Editing a nanobody against a Paenibacillus DUF1871 protein

The target was a DUF1871 domain-containing protein from Paenibacillus.

Target sequence: MDKNLNEIKEIINEWNPIKIEPLLDDEYTVEVQLINDYLQKHEDITFSDLGEKINDIFDNKFKGYFIKTEESFYIAKKILKTK

Starting nanobody sequence: QVQLVESGGGSVQAGGSLRLSCAASGVTLSNYITGWFRQAPGKQREFVAAIVGINGPAYYADSVKGRFTITRDNAKNTMYLQMDSLKPEDTAVYYCNALGRRGSYDNNSYWGQGTQVTVSS

Co-folded model of the target and the binder:
């Protein structure tokens, strides 16, 4: 597994914004891949841009169950620290 | 073929109670993210309550906390919404939903047809 993908996965799983119980290790695999793909296309991304993208990814998948909040910007900061 | 069928809607005076049911076939609800949504006239559909795992706790919109109770009977493959202390603001069409997750091997979202709840003051 790509080291960056695994780090993003760990951050997203710890966050668990949908509050799924029990949470599968690969629960958010699609969302993690989309985040990683976005990071690879955008070399100088800010946490603000990444946070908005994270909100959009989760809103698209979990529409109705996911609420866009400022939590995603904190998550984006964590992800950008691991780069 | 997946079907979600809501029942139990109707008219009630403010302060009254109703119990909605959502009977599912073609999916095992415990493998899905499951919940109730509602749509009042002229408004967007809004979240009401969810159970998001096999034995998962319930989650509620702030507007219904303490008044509504979501449950799921996995043996009957049926989800319920007990609605107490109803207010005119609760008037809406109520929909059940099952959303695919990793464990369901299904990426789809399924909706029932809706059941009308009308609360008069």
């Amino acid at each position: 597994m790509d080291k960056n993908l695994n780090e993003i996965k760990e951050i997203i799983n710890e966050w668990n914004p949908i509050k799924i119980e029990p949470l599968l290790d690969d629960e958010y695999t699609v969302e993690v891949q989309l985040i990683n793909d976005y990071l690879q296309k955008h070399e100088d991304i800010t946490f603000s841009d990444l946070g908005e993208k994270i909100n959009d990814i989760f809103d698209n998948k979990f529409k109705g169950y996911f609420i866009k909040t400022e939590e995603s910007f904190y998550i984006a900061k964590k992800i950008l620290k691991t780069k | 073929q997946v079907q979600l069928v809501e029942s139990g809607g109707g008219s009630v005076q403010a302060g009254g109670s109703l119990r909605l049911s959502c009977a599912a076939s073609g999916v095992t609800l415990s493998n899905y993210i499951t919940g109730w949504f509602r749509q009042a006239p002229g408004k967007q559909r809004e979240f009401v309550a969810a159970i998001v795992g096999i034995n998962g706790p319930a989650y509620y919109a702030d507007s219904v906390k303490g008044r509504f109770t979501i449950t799921r009977d996995n043996a009957k493959n049926t989800m319920y919404l007990q609605m107490d202390s109803l207010k005119p603001e609760d008037t809406a069409v109520y929909y059940c939903n099952a959303l695919g997750r990793r464990g369901s091997y299904d990426n789809n979202s399924y909706w029932g047809q809706g059941t009308q709840v009308t609360v008069s003051s």

Every structure and binding outcome below was computed, and nothing was measured.

Step 1 was T34S+N97L, with residues numbered sequentially along each chain. When these edits went into the starting binder, predicted affinity fell sharply. Binder Asn97, in CDR3, had hydrogen-bonded to target Tyr65 and packed against it, while Thr34 in CDR1 had only grazed that tyrosine. The variant could not be placed on the target with confidence, so its contacts were unknown. A leucine side chain cannot replace asparagine's hydrogen bond, which was a plausible cause, although the edits were not separated. The starting sequence remained the working design.

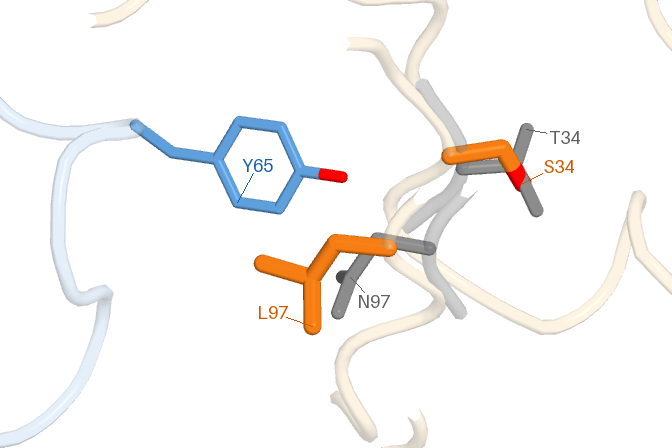
N97L and T34S near target Tyr65, with old side chains in gray, new ones in orange and target residues in blue. In every panel, a dashed line is a polar contact in that particular model; the text follows the consensus of the predictions, so the two can differ.

Step 2 was A50F+R102N. Set against the working design, this variant came out behind in predicted affinity. In CDR2, Phe50 lay against target Tyr65 as alanine had. In CDR3, Asn102 traded arginine's salt bridge with target Asp26 for hydrogen bonds and no longer reached target Leu24. The backbone hydrogen bond between binder Ile54 and target Glu21 also disappeared. Either the loss of a positive charge beside an acidic loop or crowding at the tyrosine could have been responsible.

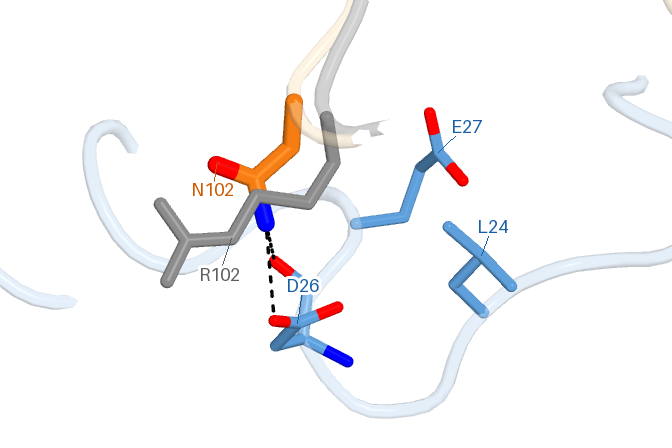
R102N with target Leu24, Asp26 and Glu27.

Step 3 was I54V+Y59Q, both in CDR2. Modeling suggested that the binder roughly retained its affinity. Val54 preserved the backbone bond to target Glu21 and the contact with target Pro22. Gln59 hydrogen-bonded to the backbone of target Ile18, where tyrosine had bonded to and rested on neighboring Lys19. Binder Val52 and Pro57 lost their packing against target Ile20 and Glu21, respectively. The rearrangement brought no clear advantage, and neither edit was kept.

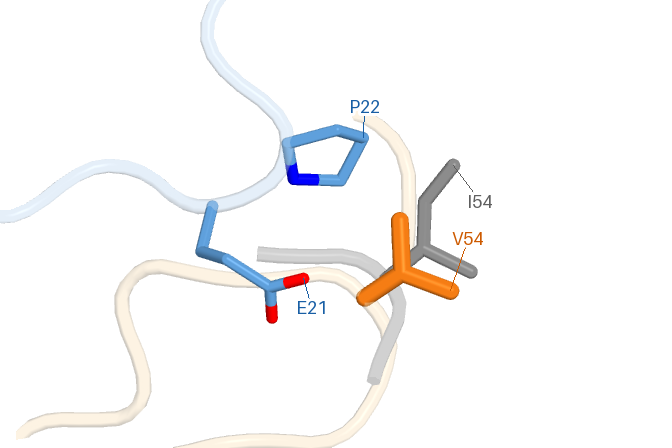
I54V with target Glu21 and Pro22.

In step 4, when G53Y went into CDR2, predicted affinity fell. Glycine had only brushed target Glu21, whereas tyrosine packed against both Ile20 and Glu21. However, binder Ile54 lost its backbone bond to target Glu21, and binder Arg102 came away from target Leu24. The large ring may have made its contacts by disturbing the fit of other residues. The edit was dropped.

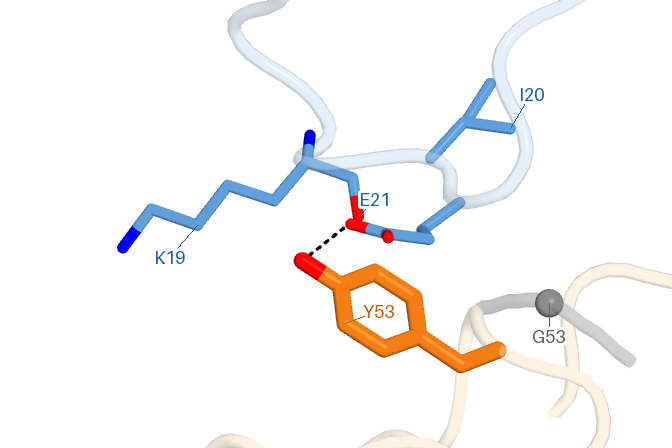
G53Y with target Lys19, Ile20 and Glu21.

Step 5 was G103L, in CDR3. The variant's computed affinity came out ahead of the working design's. Glycine had scarcely reached target Leu24, and leucine now packed against it, a hydrophobic pairing that probably shielded some nonpolar surface from water. Binder Ile33 also gained contact with target Ile20, and binder Arg102 formed a backbone hydrogen bond to target Glu27, so the benefit may have extended beyond the edited site. The G103L variant became the working design.

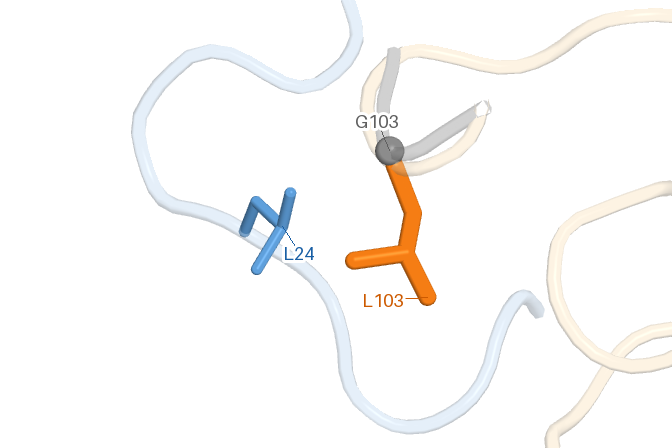
G103L with target Leu24.

In step 6, putting R101Y into CDR3 lowered predicted affinity by a large margin. Arg101 had formed a salt bridge with target Glu27, on a helix, and a hydrogen bond to the backbone of target Pro22. Tyrosine lay against target Ile20 and Glu27 but supplied neither interaction. Binder Asn55 gained a backbone bond to target Glu21, while binder Ile33 and Ile54 lost packing on the same target loop. The site appeared to favor arginine's charge and hydrogen bonding over aromatic bulk, and Arg101 stayed.

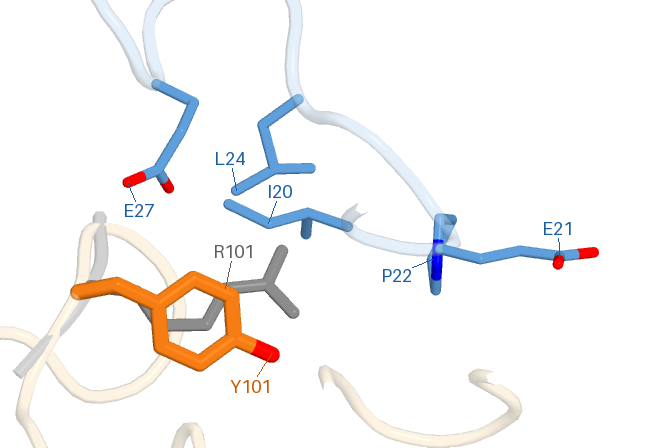
R101Y with target Ile20, Glu21, Pro22, Leu24 and Glu27.

Step 7 was G100D, also in CDR3. Its predicted affinity came out far behind that of the working design. Aspartate, like glycine, made only marginal contact with target Lys61, but the surrounding contacts changed. Binder Asn97 and Arg101 gained backbone bonds to target Tyr65 and Lys61, respectively, while the binder lost the bonds from Ile54 to target Glu21 and from Arg101 to target Pro22. The loop may have needed glycine's flexibility, or a negative charge may have suited this acidic region poorly. The edit was discarded.

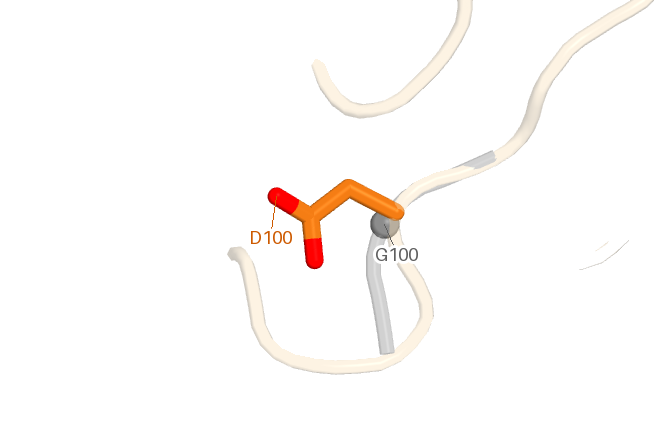
G100D, with no target residue close enough to be drawn.

Step 8 was G53Y+N107T. Modeling suggested that the binder lost affinity. This time Tyr53 only skimmed target Glu21 and Pro22, and Thr107 in CDR3 stayed at the edge of target Lys61, as asparagine had. Binder Ile33 came away from target Ile20, and binder Pro57 from target Glu21. The effect of N107T was not isolated, but both Tyr53 variants had lost contacts elsewhere, consistent with a poor fit for the ring. Neither edit was carried forward.

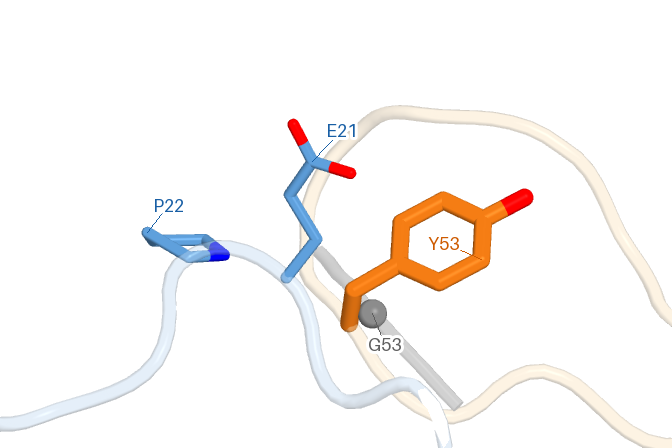
G53Y with target Glu21 and Pro22.

In step 9, when I33L+L103F went into the binder, predicted affinity dropped steeply. In CDR1, Leu33 kept isoleucine's contacts with target Ile20, Phe62 and Tyr65, adding packing on Ile18 and a backbone bond to Tyr65. In CDR3, Phe103 lost leucine's contact with target Leu24 and found no stable replacement. That loss may have mattered, as may the altered branching at position 33, but the contacts did not readily explain so large a drop. The working design was unchanged.

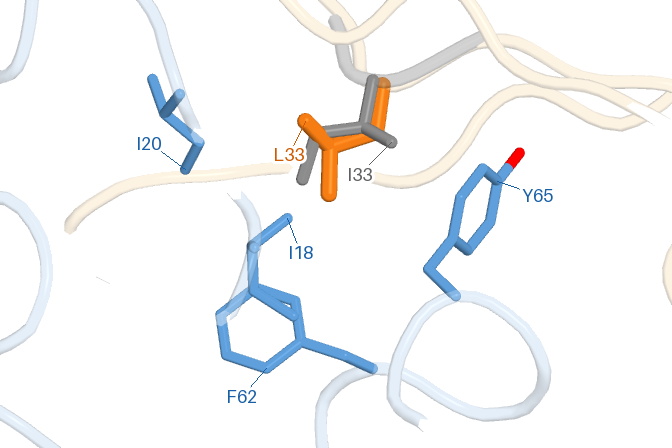
I33L with target Ile18, Ile20, Phe62 and Tyr65.

Step 10 was I54V alone. Compared with the working design, it came out about even in computed affinity. Valine kept both the backbone hydrogen bond with target Glu21 and the packing against target Pro22. As in step 3, isoleucine's extra carbon seemed dispensable, which made sense for a position whose hydrogen bond came from the main chain. Ile54 was retained.

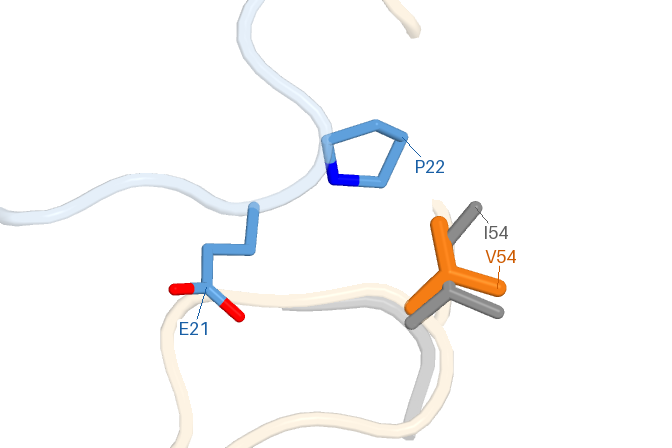
I54V beside target Glu21 and Pro22.

Step 11 was V52N+N108E. Modeling suggested that the binder gained affinity. In the working design, Val52 of CDR2 had sat loosely beside the target loop from Ile18 to Glu21. Asparagine hydrogen-bonded to the backbone of target Ile18, packed against Ile20 and paired backbone to backbone with Glu21. A short amide is well suited to such exposed peptide groups. Binder Asn55 also gained a backbone bond with target Glu21, and binder Ile33 and Phe47 reached target Ile18 and Gly64, respectively, although binder Arg102 lost its backbone bond to target Glu27. Position 108 in CDR3 had no lasting target contact before or after. Both edits joined G103L in the working design.

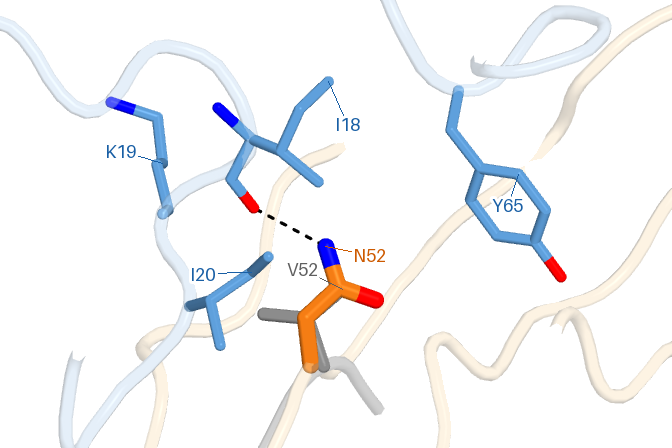
V52N with target Ile18, Lys19, Ile20 and Tyr65.

In step 12, with G56R+N107W in the binder, predicted affinity fell heavily. Arg56 in CDR2 only grazed target Glu21, as glycine had, and formed no salt bridge despite the opposite charges. Binder Asn107 by now packed against target Lys61, and tryptophan loosened that contact. Binder Phe47, Pro57 and Tyr59 also lost packing on target Gly64, Lys19 and Ile67, respectively. One or both bulky replacements may have shifted how the binder sat, and neither was kept.

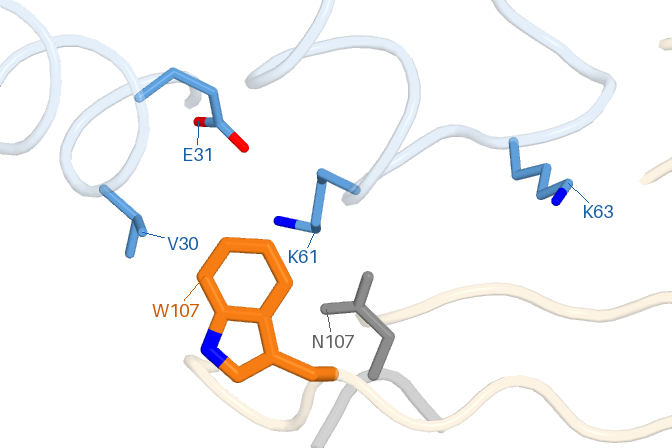
N107W with target Val30, Glu31, Lys61 and Lys63.

Step 13 was I33V+N52G. The modeled binder suffered a large loss of affinity. Val33 still touched target Ile18, Ile20 and Tyr65 and gained a backbone bond to the tyrosine, but it no longer reached target Phe62. Gly52 kept the backbone pairing with target Glu21 while losing asparagine's bond to target Ile18 and its packing on Ile20. Each smaller residue gave up a contact, so either could have contributed. Both edits were dropped.

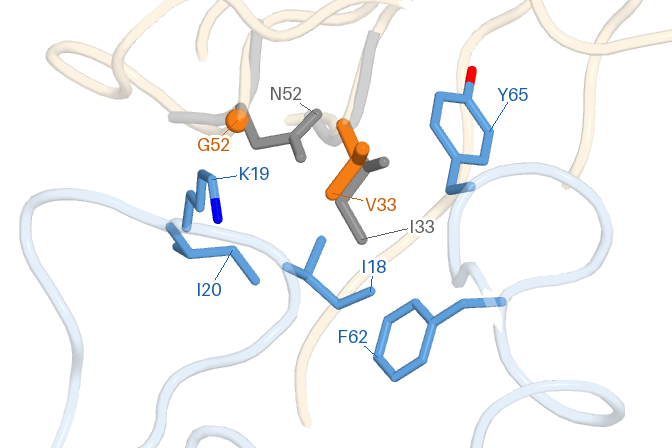
I33V and N52G with target Ile18, Lys19, Ile20, Phe62 and Tyr65.

Step 14 was N52V, which restored the original valine while leaving binder Glu108 in place. Its predicted affinity came out far behind the working design's. Valine again sat loosely along the target loop, without the hydrogen bonds to Ile18 and Glu21. The contacts that binder Ile33, Phe47 and Asn55 had gained in step 11 vanished too, and new CDR3 packing on target Glu27 and Val30 did not compensate. This single edit pointed to Asn52 as the source of the step 11 gain, and asparagine stayed.

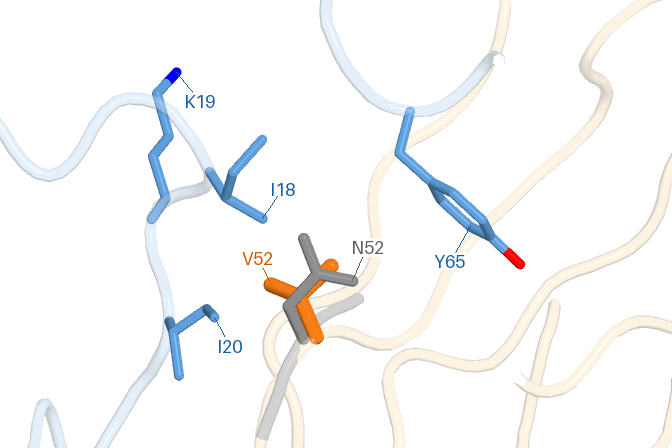
N52V with target Ile18, Lys19, Ile20 and Tyr65.

In step 15, when N52L went into the binder, computed affinity fell sharply. Leucine packed against target Ile18 and Lys19 and kept the backbone pairing with Glu21, but its side chain could not hydrogen-bond to Ile18. Binder Ile33 and Pro57 also lost contacts with that target loop. Because leucine is close to asparagine in shape, the result suggested that the amide mattered, in agreement with the valine and glycine variants. The edit was not kept.

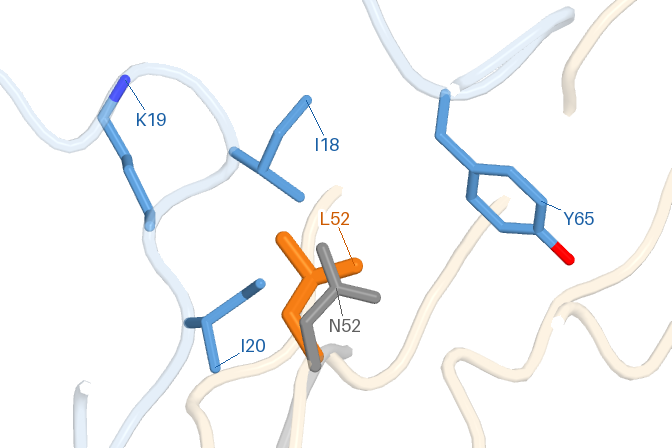
N52L with target Ile18, Lys19, Ile20 and Tyr65.

Step 16 was A98L, in CDR3. Modeling suggested a large loss of affinity. Alanine had lightly touched target Tyr65, leucine had no consistent target contact, and binder Tyr59 came away from target Ile67. These small changes did not explain the size of the effect. A larger side chain may have strained the binder itself at the base of the loop. Ala98 was retained.

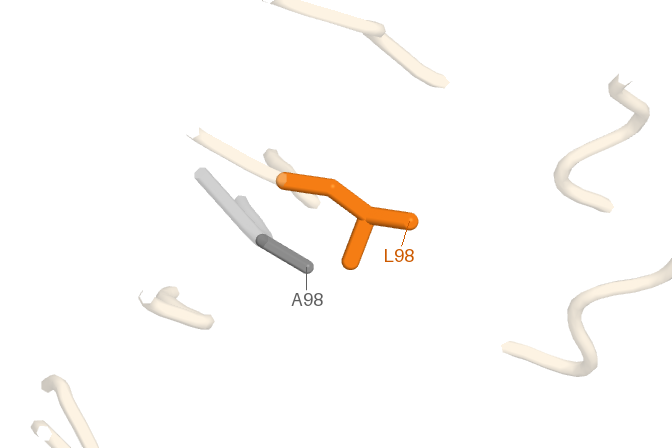
A98L, with no target residue near enough to be drawn.

Step 17 was L103P. Set against the working design, the variant came out about even in predicted affinity. By this stage binder Leu103 no longer packed on target Leu24 and only brushed target Asp26, Thr29 and Val30, and proline did the same. The contact seen in step 5 therefore seemed to depend on the rest of the design, and the loop apparently tolerated proline's restricted backbone here. Leu103 stayed.

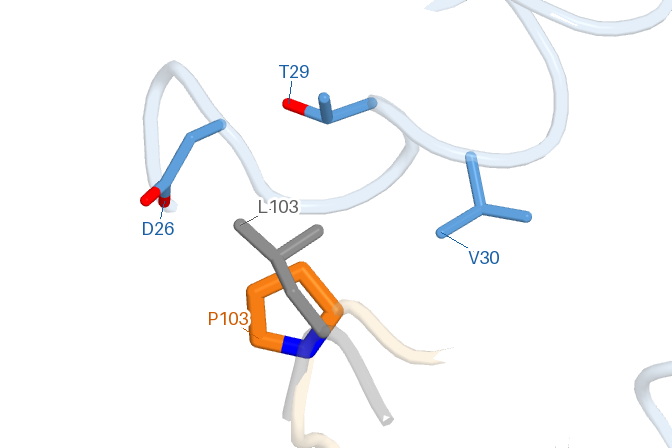
L103P with target Asp26, Thr29 and Val30.

In step 18, putting N52L+R101K into the binder greatly reduced predicted affinity. Leu52 rested on target Ile18 with none of asparagine's hydrogen bonds. Lys101 held no stable contact, whereas arginine had engaged target Ile20, Pro22 and Glu27. Binder Arg102 now bonded to target Lys61 and binder Tyr105 reached target Val30 and Leu34, suggesting that CDR3 had shifted. Positive charge alone did not reproduce arginine's contacts here, but N52L had been very costly by itself, so the share due to R101K was unknown. Neither edit was adopted.

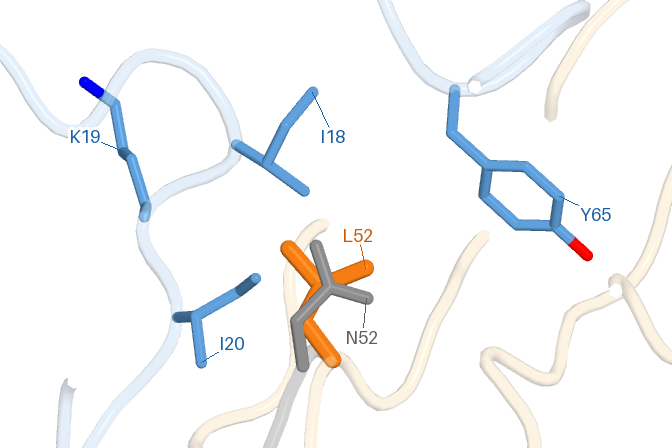
N52L beside target Ile18, Lys19, Ile20 and Tyr65.

The best design overall carried V52N+G103L+N108E. Its predicted affinity was far better than that of the starting nanobody, and its interface was modeled with confidence.

Final sequence: QVQLVESGGGSVQAGGSLRLSCAASGVTLSNYITGWFRQAPGKQREFVAAINGINGPAYYADSVKGRFTITRDNAKNTMYLQMDSLKPEDTAVYYCNALGRRLSYDNESYWGQGTQVTVSS

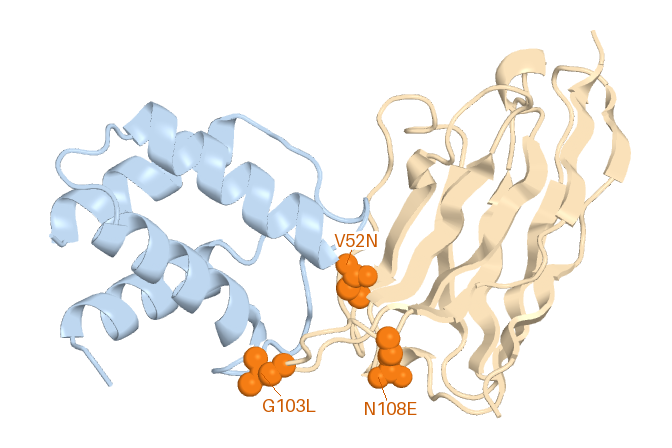
The whole final complex, with the target in pale blue, the binder in pale orange and the side chains that differ from the start as orange spheres.

Taken together, the predictions favored a binder that surrounded target Tyr65 with mostly nonpolar side chains. Binder Ile33, Ala50 and Leu99 and framework Phe37 and Phe47 packed around it, while binder Asn97 and the backbone of Gly35 supplied hydrogen bonds. Ile33 also linked this patch to target Ile18 and Ile20. The evidence for particular side chains here came from the modeled contacts and from paired edits, so it was less direct than elsewhere.

Along the target loop from Ile18 to Pro22, the predictions favored hydrogen bonding to the backbone. The clearest preference was for asparagine at binder position 52, supported by the backbones of positions 54 and 55 and by packing from Pro57 and Tyr59. Either isoleucine or valine served at 54. Arginine was favored at binder position 101, where it bridged target Glu27 and the backbone of Pro22. At binder position 103, leucine improved on glycine and proline later did about as well, while Glu108 showed no benefit of its own.

The predictions argued against nonpolar replacements for binder Asn52, tyrosine in place of Arg101 or Gly53, aspartate in place of Gly100, and leucine in place of Ala98. Paired edits that placed large residues at binder positions 50, 56 or 107 also fared poorly. Small residues with little target contact often did not tolerate enlargement, and new packing was generally a poor trade for an existing hydrogen bond or salt bridge.